# Substitutions in a minibinder against a cupin domain-containing protein

The target is a cupin domain-containing protein from Nocardioidaceae.

Target sequence: MTSRYVDVDVFSTELPRQRIPAEETIDGFPTAGARALAGVGSTEIGIYEISPGMARDVECDEVFVVLSGRGSVEFEDGEVVPLAPGTVVRLHKGDKTIWHISETLRKVYIAG

Starting binder: QPTLEQYLERMKELRRLFRESDDPEEKARYLEQAGAIVLRLAKRPEGAKNFDVMQEIFDIFEEIDREFNQ

Backbone model:
Amino acid sequence: MTSRYVDVDVFSTELPRQRIPAEETIDGFPTAGARALAGVGSTEIGIYEISPGMARDVECDEVFVVLSGRGSVEFEDGEVVPLAPGTVVRLHKGDKTIWHISETLRKVYIAG
Amino acid sequence: QPTLEQYLERMKELRRLFRESDDPEEKARYLEQAGAIVLRLAKRPEGAKNFDVMQEIFDIFEEIDREFNQ
């Protein structure tokens, strides 16, 4: 990518969402969507949105900033990190997580 | 695990199948499969060295989604 203009407004960019697979869904009917925006060095920057519900995941190396929404992420060791606009979290490759989303949550992620 | 290039070829095939179908339910299934690829790649981002391929994958999904919602 050589364009300096990556996205107009990460808060409002439309992200079509699809159901999270049943094997990753714990409760509700969460849907998720994503868009890769740019690569910087060895990292990918993108946006990700998830609707209310509970889902499990195995993470990669990532830092994210919450743009909107509310919830929490729970780790194997029992740590629970609340999520709200402005929250910044570092996820490590292999982290097994449970996401509890109460308000549709959108984040900017930096992964790599 | 499929390579990023294999995912790109899969997306191109899904686009072709989507465009050839006259059945809305079949089209929806192709869109869902394309969305699943996008979600898989976003959760496990590839390195920036393959970003042009990533961009093309996401572009194809957005084409399918846009055409489905026309």

All structures and binding outcomes here are predictions from modelling, not measurements.

## Helix 2 and the loop that follows

The first variant combines K43R and P45R. Binder Lys43 forms a salt bridge with target Glu24 and lies against Tyr48 and Asp57, while binder Pro45 rests on target Glu44, Cys60 and Ala111. The predicted effect on binding is essentially null, so the starting design remains the running best. Arg43 pairs with both target Glu24 and Asp57. Arg45 pairs with target Glu62 but sits near the positive Lys107, and this repulsion may offset the added attraction.

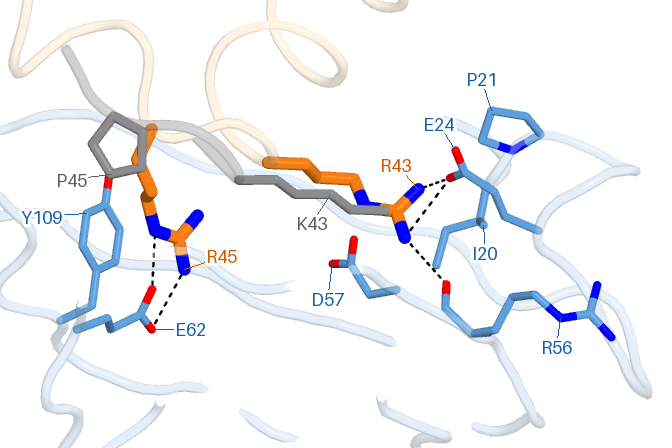
K43R and P45R near target Glu24, Asp57, Glu62 and Tyr109, with old side chains gray, new ones orange and target residues blue. The close-ups each come from a single predicted structure, whose polar contacts are dashed; the text follows the consensus of the predictions, so the two can differ.

Next come A48G, at a loop alanine touching target Gly39 and Ser42, and F58Y, at a helix 3 ring covering target Ala34, Arg35 and Ala36. Modelled with the target, this variant seems no different as a binder and is not kept. Gly48 only grazes the surface, and Tyr58 covers the same residues as phenylalanine, its hydroxyl adding no hydrogen bond to the target.

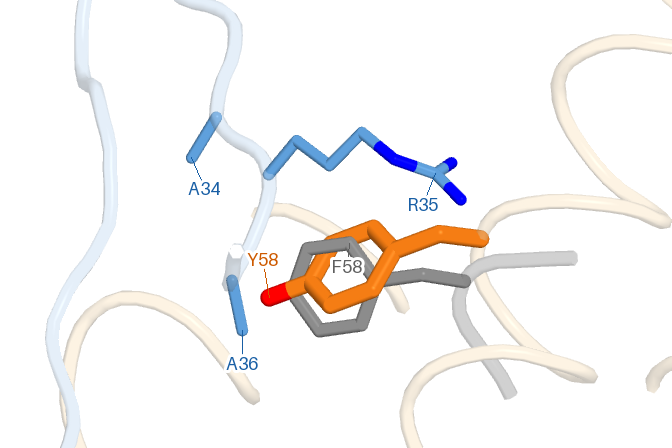
F58Y beside target Ala34, Arg35 and Ala36.

L39M changes the leucine lying on target Ala32 and Gly33, and K43H replaces the lysine paired with target Glu24. The variant is predicted to associate far less readily than the running best. It has no reliable bound structure, so explanations are tentative. Histidine is shorter than lysine and mostly uncharged, making it a poor partner for acidic residues.

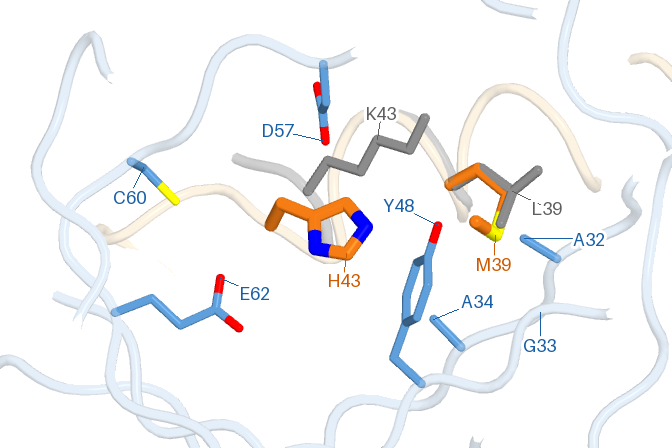
L39M and K43H laid onto the earlier design's pose, near target Ala32, Gly33, Tyr48 and Asp57.

L39F alters the same leucine, alongside A48S at the alanine touching target Gly39 and Ser42. The computed result for binding is a large loss relative to the running best. The model cannot place this binder with confidence. Either a rigid ring or an added hydroxyl might fit poorly against such small target residues.

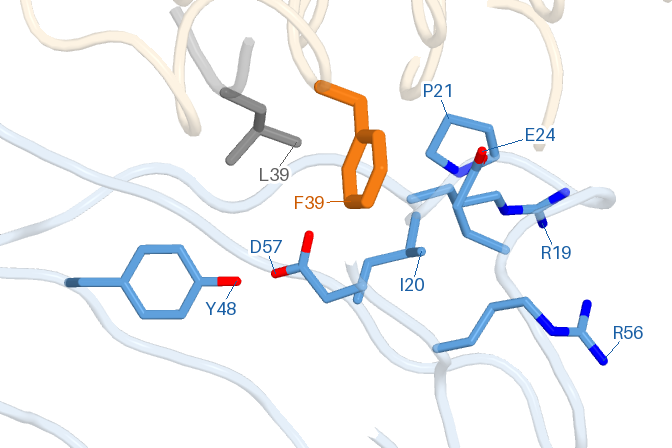
L39F with target Arg19, Ile20, Glu24 and Tyr48.

K43I, E46D and A48Y change the lysine paired with target Glu24, a glutamate grazing target Glu44, and the alanine on target Gly39 and Ser42. Their predicted effect on binding is strongly unfavorable, and no dependable complex emerges. Isoleucine cannot form a salt bridge, and tyrosine may crowd the space alanine occupied.

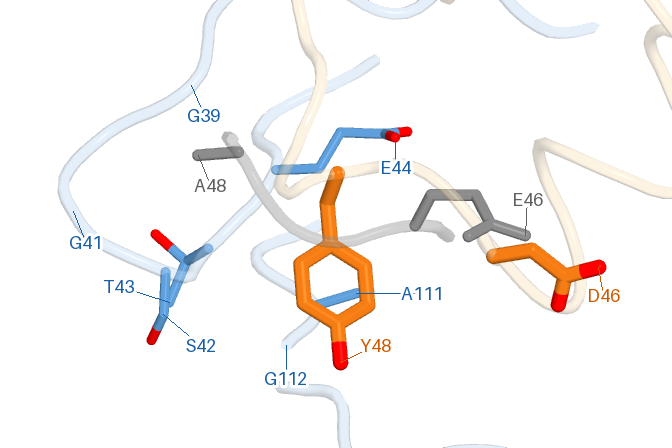
E46D and A48Y laid onto the earlier design's pose, near target Gly39, Ser42 and Glu44.

## Helices 2 and 3 across the target surface

G35E replaces a helix 2 glycine just reaching target Gln18, and F51I replaces the helix 3 ring spanning target Ala36 through Gly39. In the model, this variant appears a much weaker binder, with an uncertain position on the target. Glutamate adds bulk and charge where there was no side chain, while isoleucine, branched near the backbone, may cover the strand poorly.

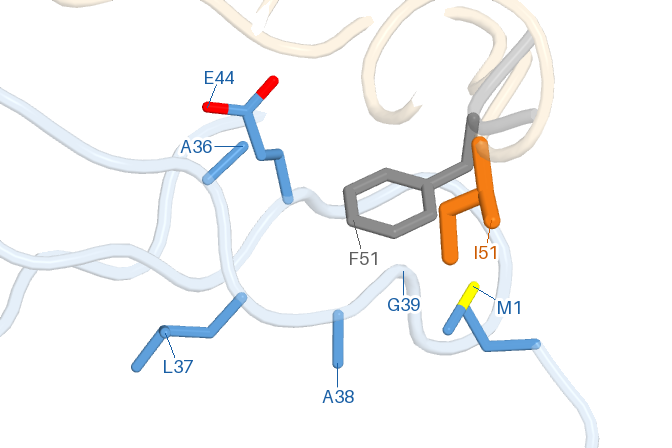
F51I laid onto the earlier design's pose, beside target Ala36 through Gly39.

L39E changes the leucine on target Ala32 and Gly33, and D65F changes an aspartate resting on target Pro16. The variant is expected to associate far less readily than the running best. Its placement is again unreliable, though a charge would plausibly be costly against a nonpolar patch. Every replacement of binder Leu39 has fared badly, but always with a second substitution.

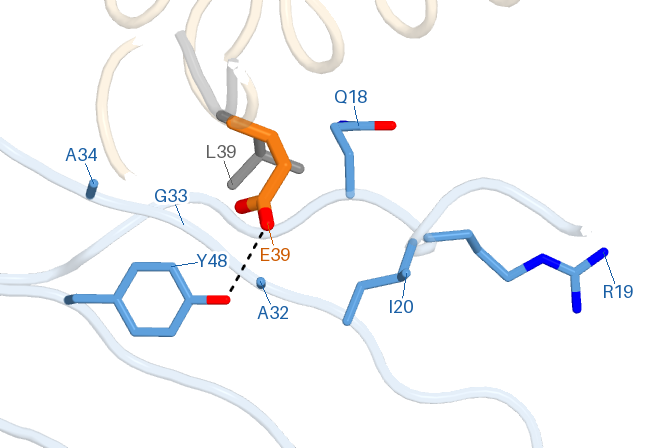
L39E near target Gln18, Ala32, Gly33 and Ala34.

A48G and F58Y return, at the contacts with target Gly39 and Ser42 and with Ala34 through Ala36, joined by D65S at the aspartate on target Pro16. Computed binding is roughly at parity with the running best, which is still the starting design. Ser65 keeps the proline contact, suggesting that this contact needs no charge. Tyr58 again reproduces the packing of phenylalanine.

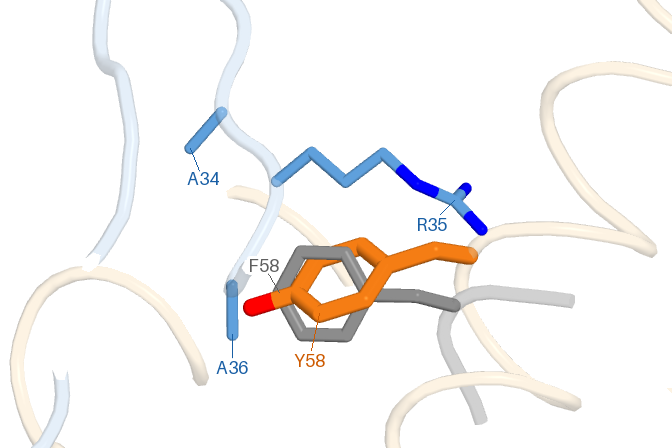
F58Y against target Ala34, Arg35 and Ala36.

## Helix 3 between target Pro16 and Glu44

L31N changes a leucine that skims target Gln18, and F61Q changes a ring lying on target Pro16. The predicted effect on binding is favorable, and this variant becomes the running best. Both new residues keep the old contacts, while binder Lys43 loses its salt bridge to target Glu24. The contacts do not explain the gain, though polar side chains may suit these positions if they are partly exposed.

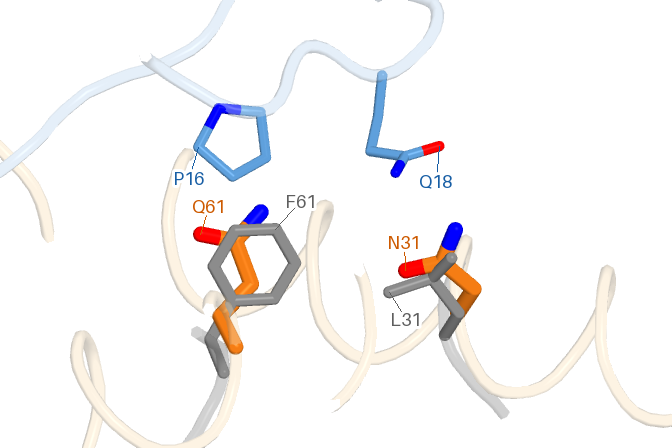
L31N and F61Q beside target Pro16 and Gln18.

F51L replaces the ring over target Ala36 through Gly39, and E62V replaces a glutamate paired with target Arg35. Modelled in complex, the variant appears a much stronger binder, and both substitutions are carried forward. Leu51 settles on target Leu37 and Ala38, Val62 rests on target Pro16, and binder Lys43 regains its bridge to target Glu24. Compact nonpolar packing may be worth more here than the lost salt bridge, although the two substitutions cannot be credited separately.

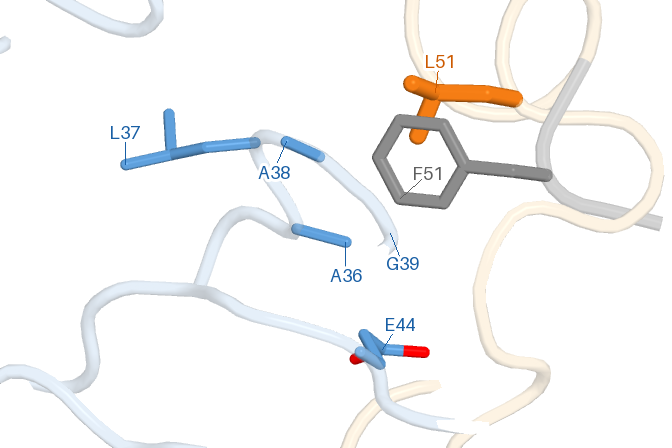
F51L with target Ala36 through Gly39 and Glu44.

The next variant carries M54R, F58Y and N69H. Binder Met54 touches target Ala36, Phe58 covers target Arg35 and Ala36, and Asn69 has no consistent partner. It is predicted to associate more readily than the running best and takes its place. Arg54 forms a salt bridge with target Glu44, Tyr58 hydrogen bonds to the backbone of target Ala36, and His69 makes no lasting contact. The binder's Gly47 also gains a backbone hydrogen bond to target Glu44. These polar links probably contribute, but tyrosine formed no such bond in earlier variants, so its value may depend on its neighbors.

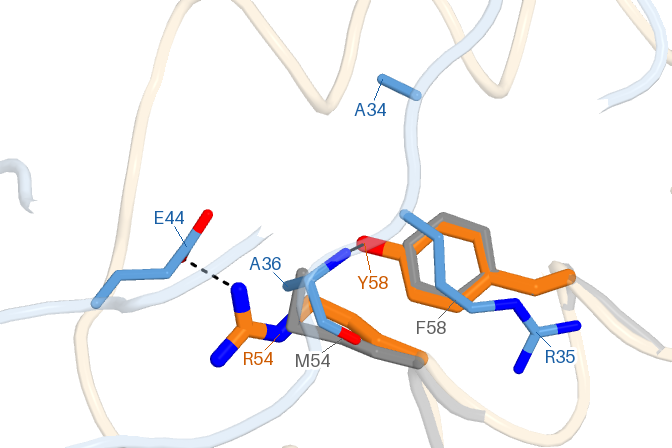
M54R and F58Y near target Arg35, Ala36 and Glu44.

## Around target Arg35 and Glu44

P45Y replaces the proline on target Glu44, Cys60 and Ala111, and L51V shortens the leucine on target Ala36 through Ala38. The computed result is a large loss of binding relative to the running best. Tyr45 reaches target Tyr109, but the backbone hydrogen bonds from binder Glu46 and Gly47 to target Glu44 disappear. Val51 loses target Ala36 and Leu37. A shifted loop and poorer coverage of the strand could both contribute.

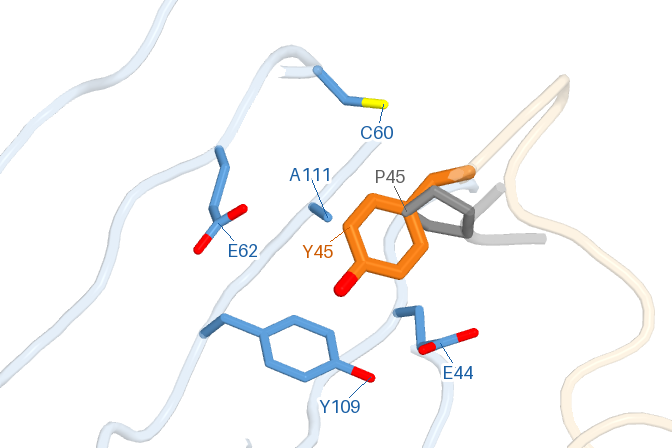
P45Y among target Glu44, Cys60, Tyr109 and Ala111.

Q55L replaces a glutamine that hydrogen bonds to target Arg35 and the Ala36 backbone, while Q61M changes the glutamine on target Pro16. The predicted effect on binding is strongly unfavorable. Met61 keeps the proline contact, but Leu55 hardly reaches its partners, and binder Tyr58 loses its hydrogen bond too. Leucine has no polar group to offer, which probably undermines this network.

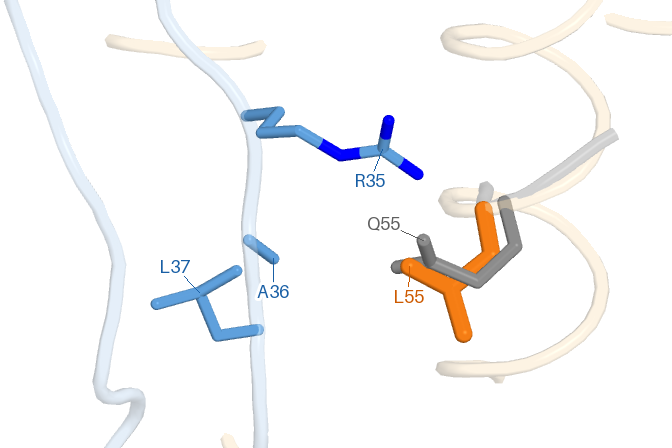
Q55L beside target Arg35, Ala36 and Leu37.

A42P, Y58Q and Q61V change an alanine grazing target Ala34, the tyrosine on target Arg35 and Ala36, and the glutamine on target Pro16. The modelled variant seems a much weaker binder. Gln58 keeps the backbone hydrogen bond but no longer packs on target Ala36, and Val61 scarcely reaches the proline. Pro42 may distort helix 2, consistent with its neighbor Lys43 losing the bridge to target Glu24.

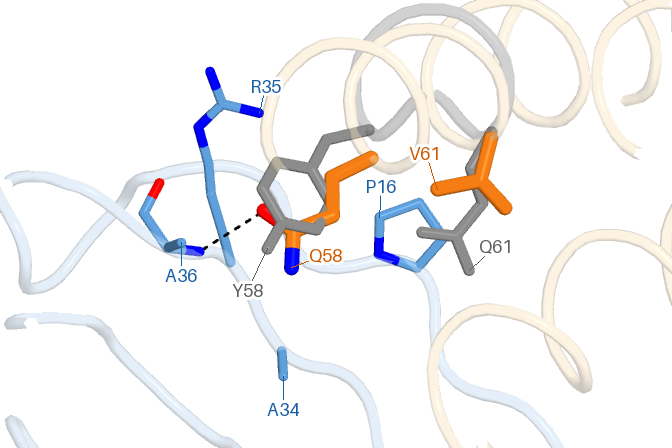
Y58Q and Q61V near target Pro16, Arg35 and Ala36.

V38M, at a valine lightly touching target Ala34, is paired with P45Y, at the proline on target Glu44, Cys60 and Ala111. This variant is expected to associate far less readily than the running best. Met38 adds no contact. Tyr45 again reaches target Tyr109 while binder Gly47 loses its bond to target Glu44, and binder Tyr58 leaves target Ala36. The repeated pattern suggests that a large ring at position 45 displaces the loop.

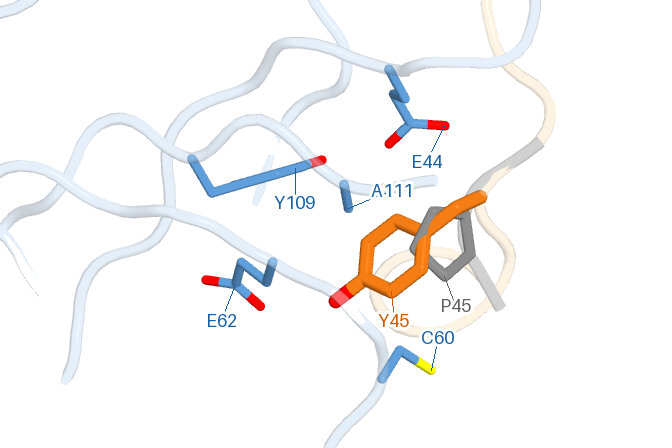
P45Y with target Glu44, Cys60, Tyr109 and Ala111.

## The target loop from Glu14 to Gln18

D59N neutralizes an aspartate paired with target Arg35, while Q61M and V62A change two residues resting on target Pro16. Computed binding shows a large loss relative to the running best. Asn59 makes a hydrogen bond in place of the salt bridge, Met61 stays on the proline, and Ala62 only brushes it. Weaker charge pairing and thinner packing are both plausible causes.

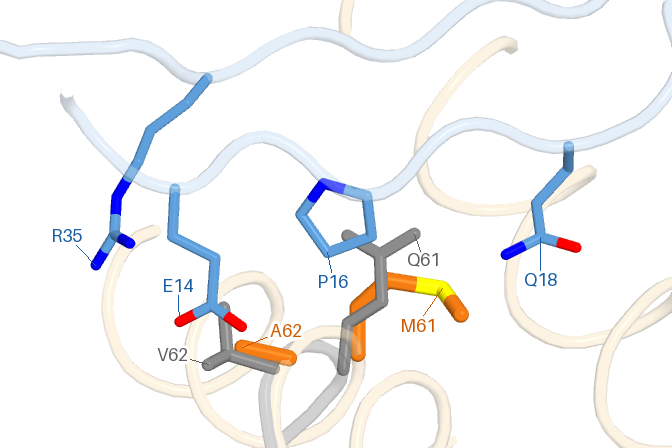
Q61M and V62A near target Glu14, Pro16 and Arg35.

A48G trims the alanine on target Gly39, while V62I and D65E enlarge two residues on target Pro16, the aspartate also lying near the like-charged target Glu14. The predicted effect on binding is unfavorable. Gly48 makes only faint contact, Ile62 extends to target Glu14, and Glu65 stays on the proline without the close repulsion. These contacts give no clear reason for the loss, especially as A48G was tolerated earlier.

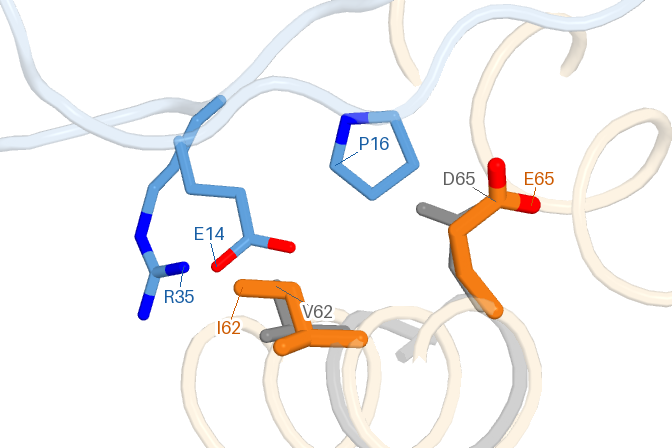
V62I and D65E beside target Glu14, Pro16 and Arg35.

G35L replaces the glycine near target Gln18, and R54M restores methionine in place of the arginine paired with target Glu44. In the modelled complex, the variant appears a much weaker binder. Leu35 gains contact with target Arg17 and Gln18, but Met54 barely reaches the target, and binder Leu51 loses target Ala36. The missing salt bridge is a likely cause, though added bulk at position 35 may also matter.

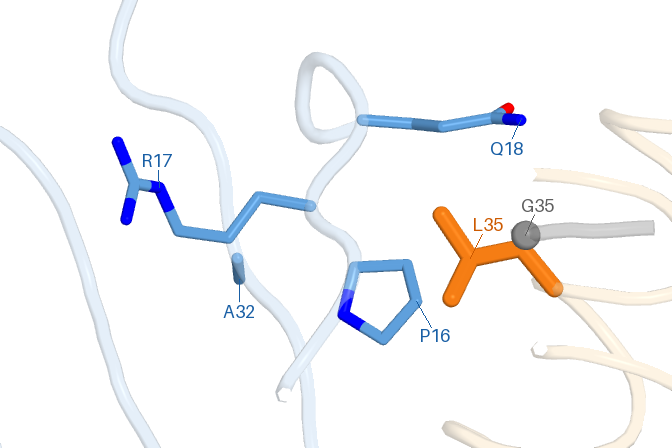
G35L near target Pro16, Arg17, Gln18 and Ala32.

## What this target wants from a binder

The best design overall carries L31N, F51L, M54R, F58Y, F61Q, E62V and N69H. It is predicted to bind far better than the starting design, with a confidently modelled interface.

Final binder: QPTLEQYLERMKELRRLFRESDDPEEKARYNEQAGAIVLRLAKRPEGAKNLDVRQEIYDIQVEIDREFHQ

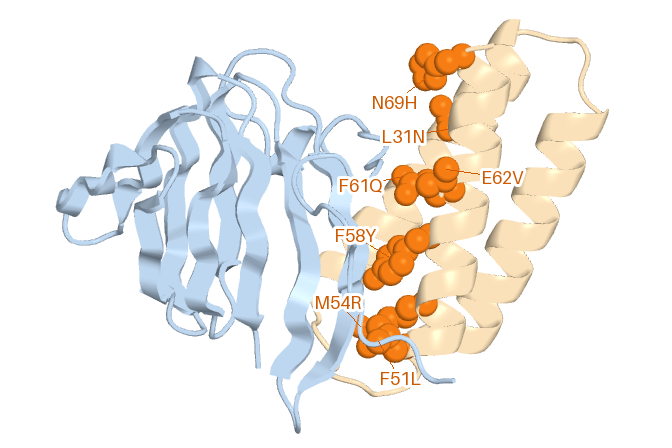
The final complex, with the target pale blue, the binder pale orange and side chains that differ from the start as orange spheres.

Because substitutions came in groups, preferences at single positions are inferences. For packing, the predictions favor binder Leu39 on target Ala32 and Gly33, Pro45 on target Cys60 and Ala111, and Leu51 on target Ala36 through Ala38. Against target Pro16, they favor a polar glutamine at binder position 61 and a compact valine at 62.

They also favor complementary charges: lysine or arginine at binder position 43 for target Glu24 and Asp57, Arg54 for target Glu44, and Asp59 for target Arg35. Binder Arg66 adds a salt bridge to target Glu14, though it was never varied. Hydrogen bonds complete the interface, from binder Gln55 and the aromatic Tyr58 to the target's Ala36 backbone, and from the backbone of binder residues 46 and 47 to target Glu44.

The predictions argue against replacing Leu39, removing the charge at 43, 54 or 59, or making position 55 nonpolar. They also disfavor bulk at 35, tyrosine at 45 or 48, proline at 42, and valine or isoleucine at 51. Extra contacts are not enough in these models when they come at the expense of the polar links around target Arg35, Ala36 and Glu44.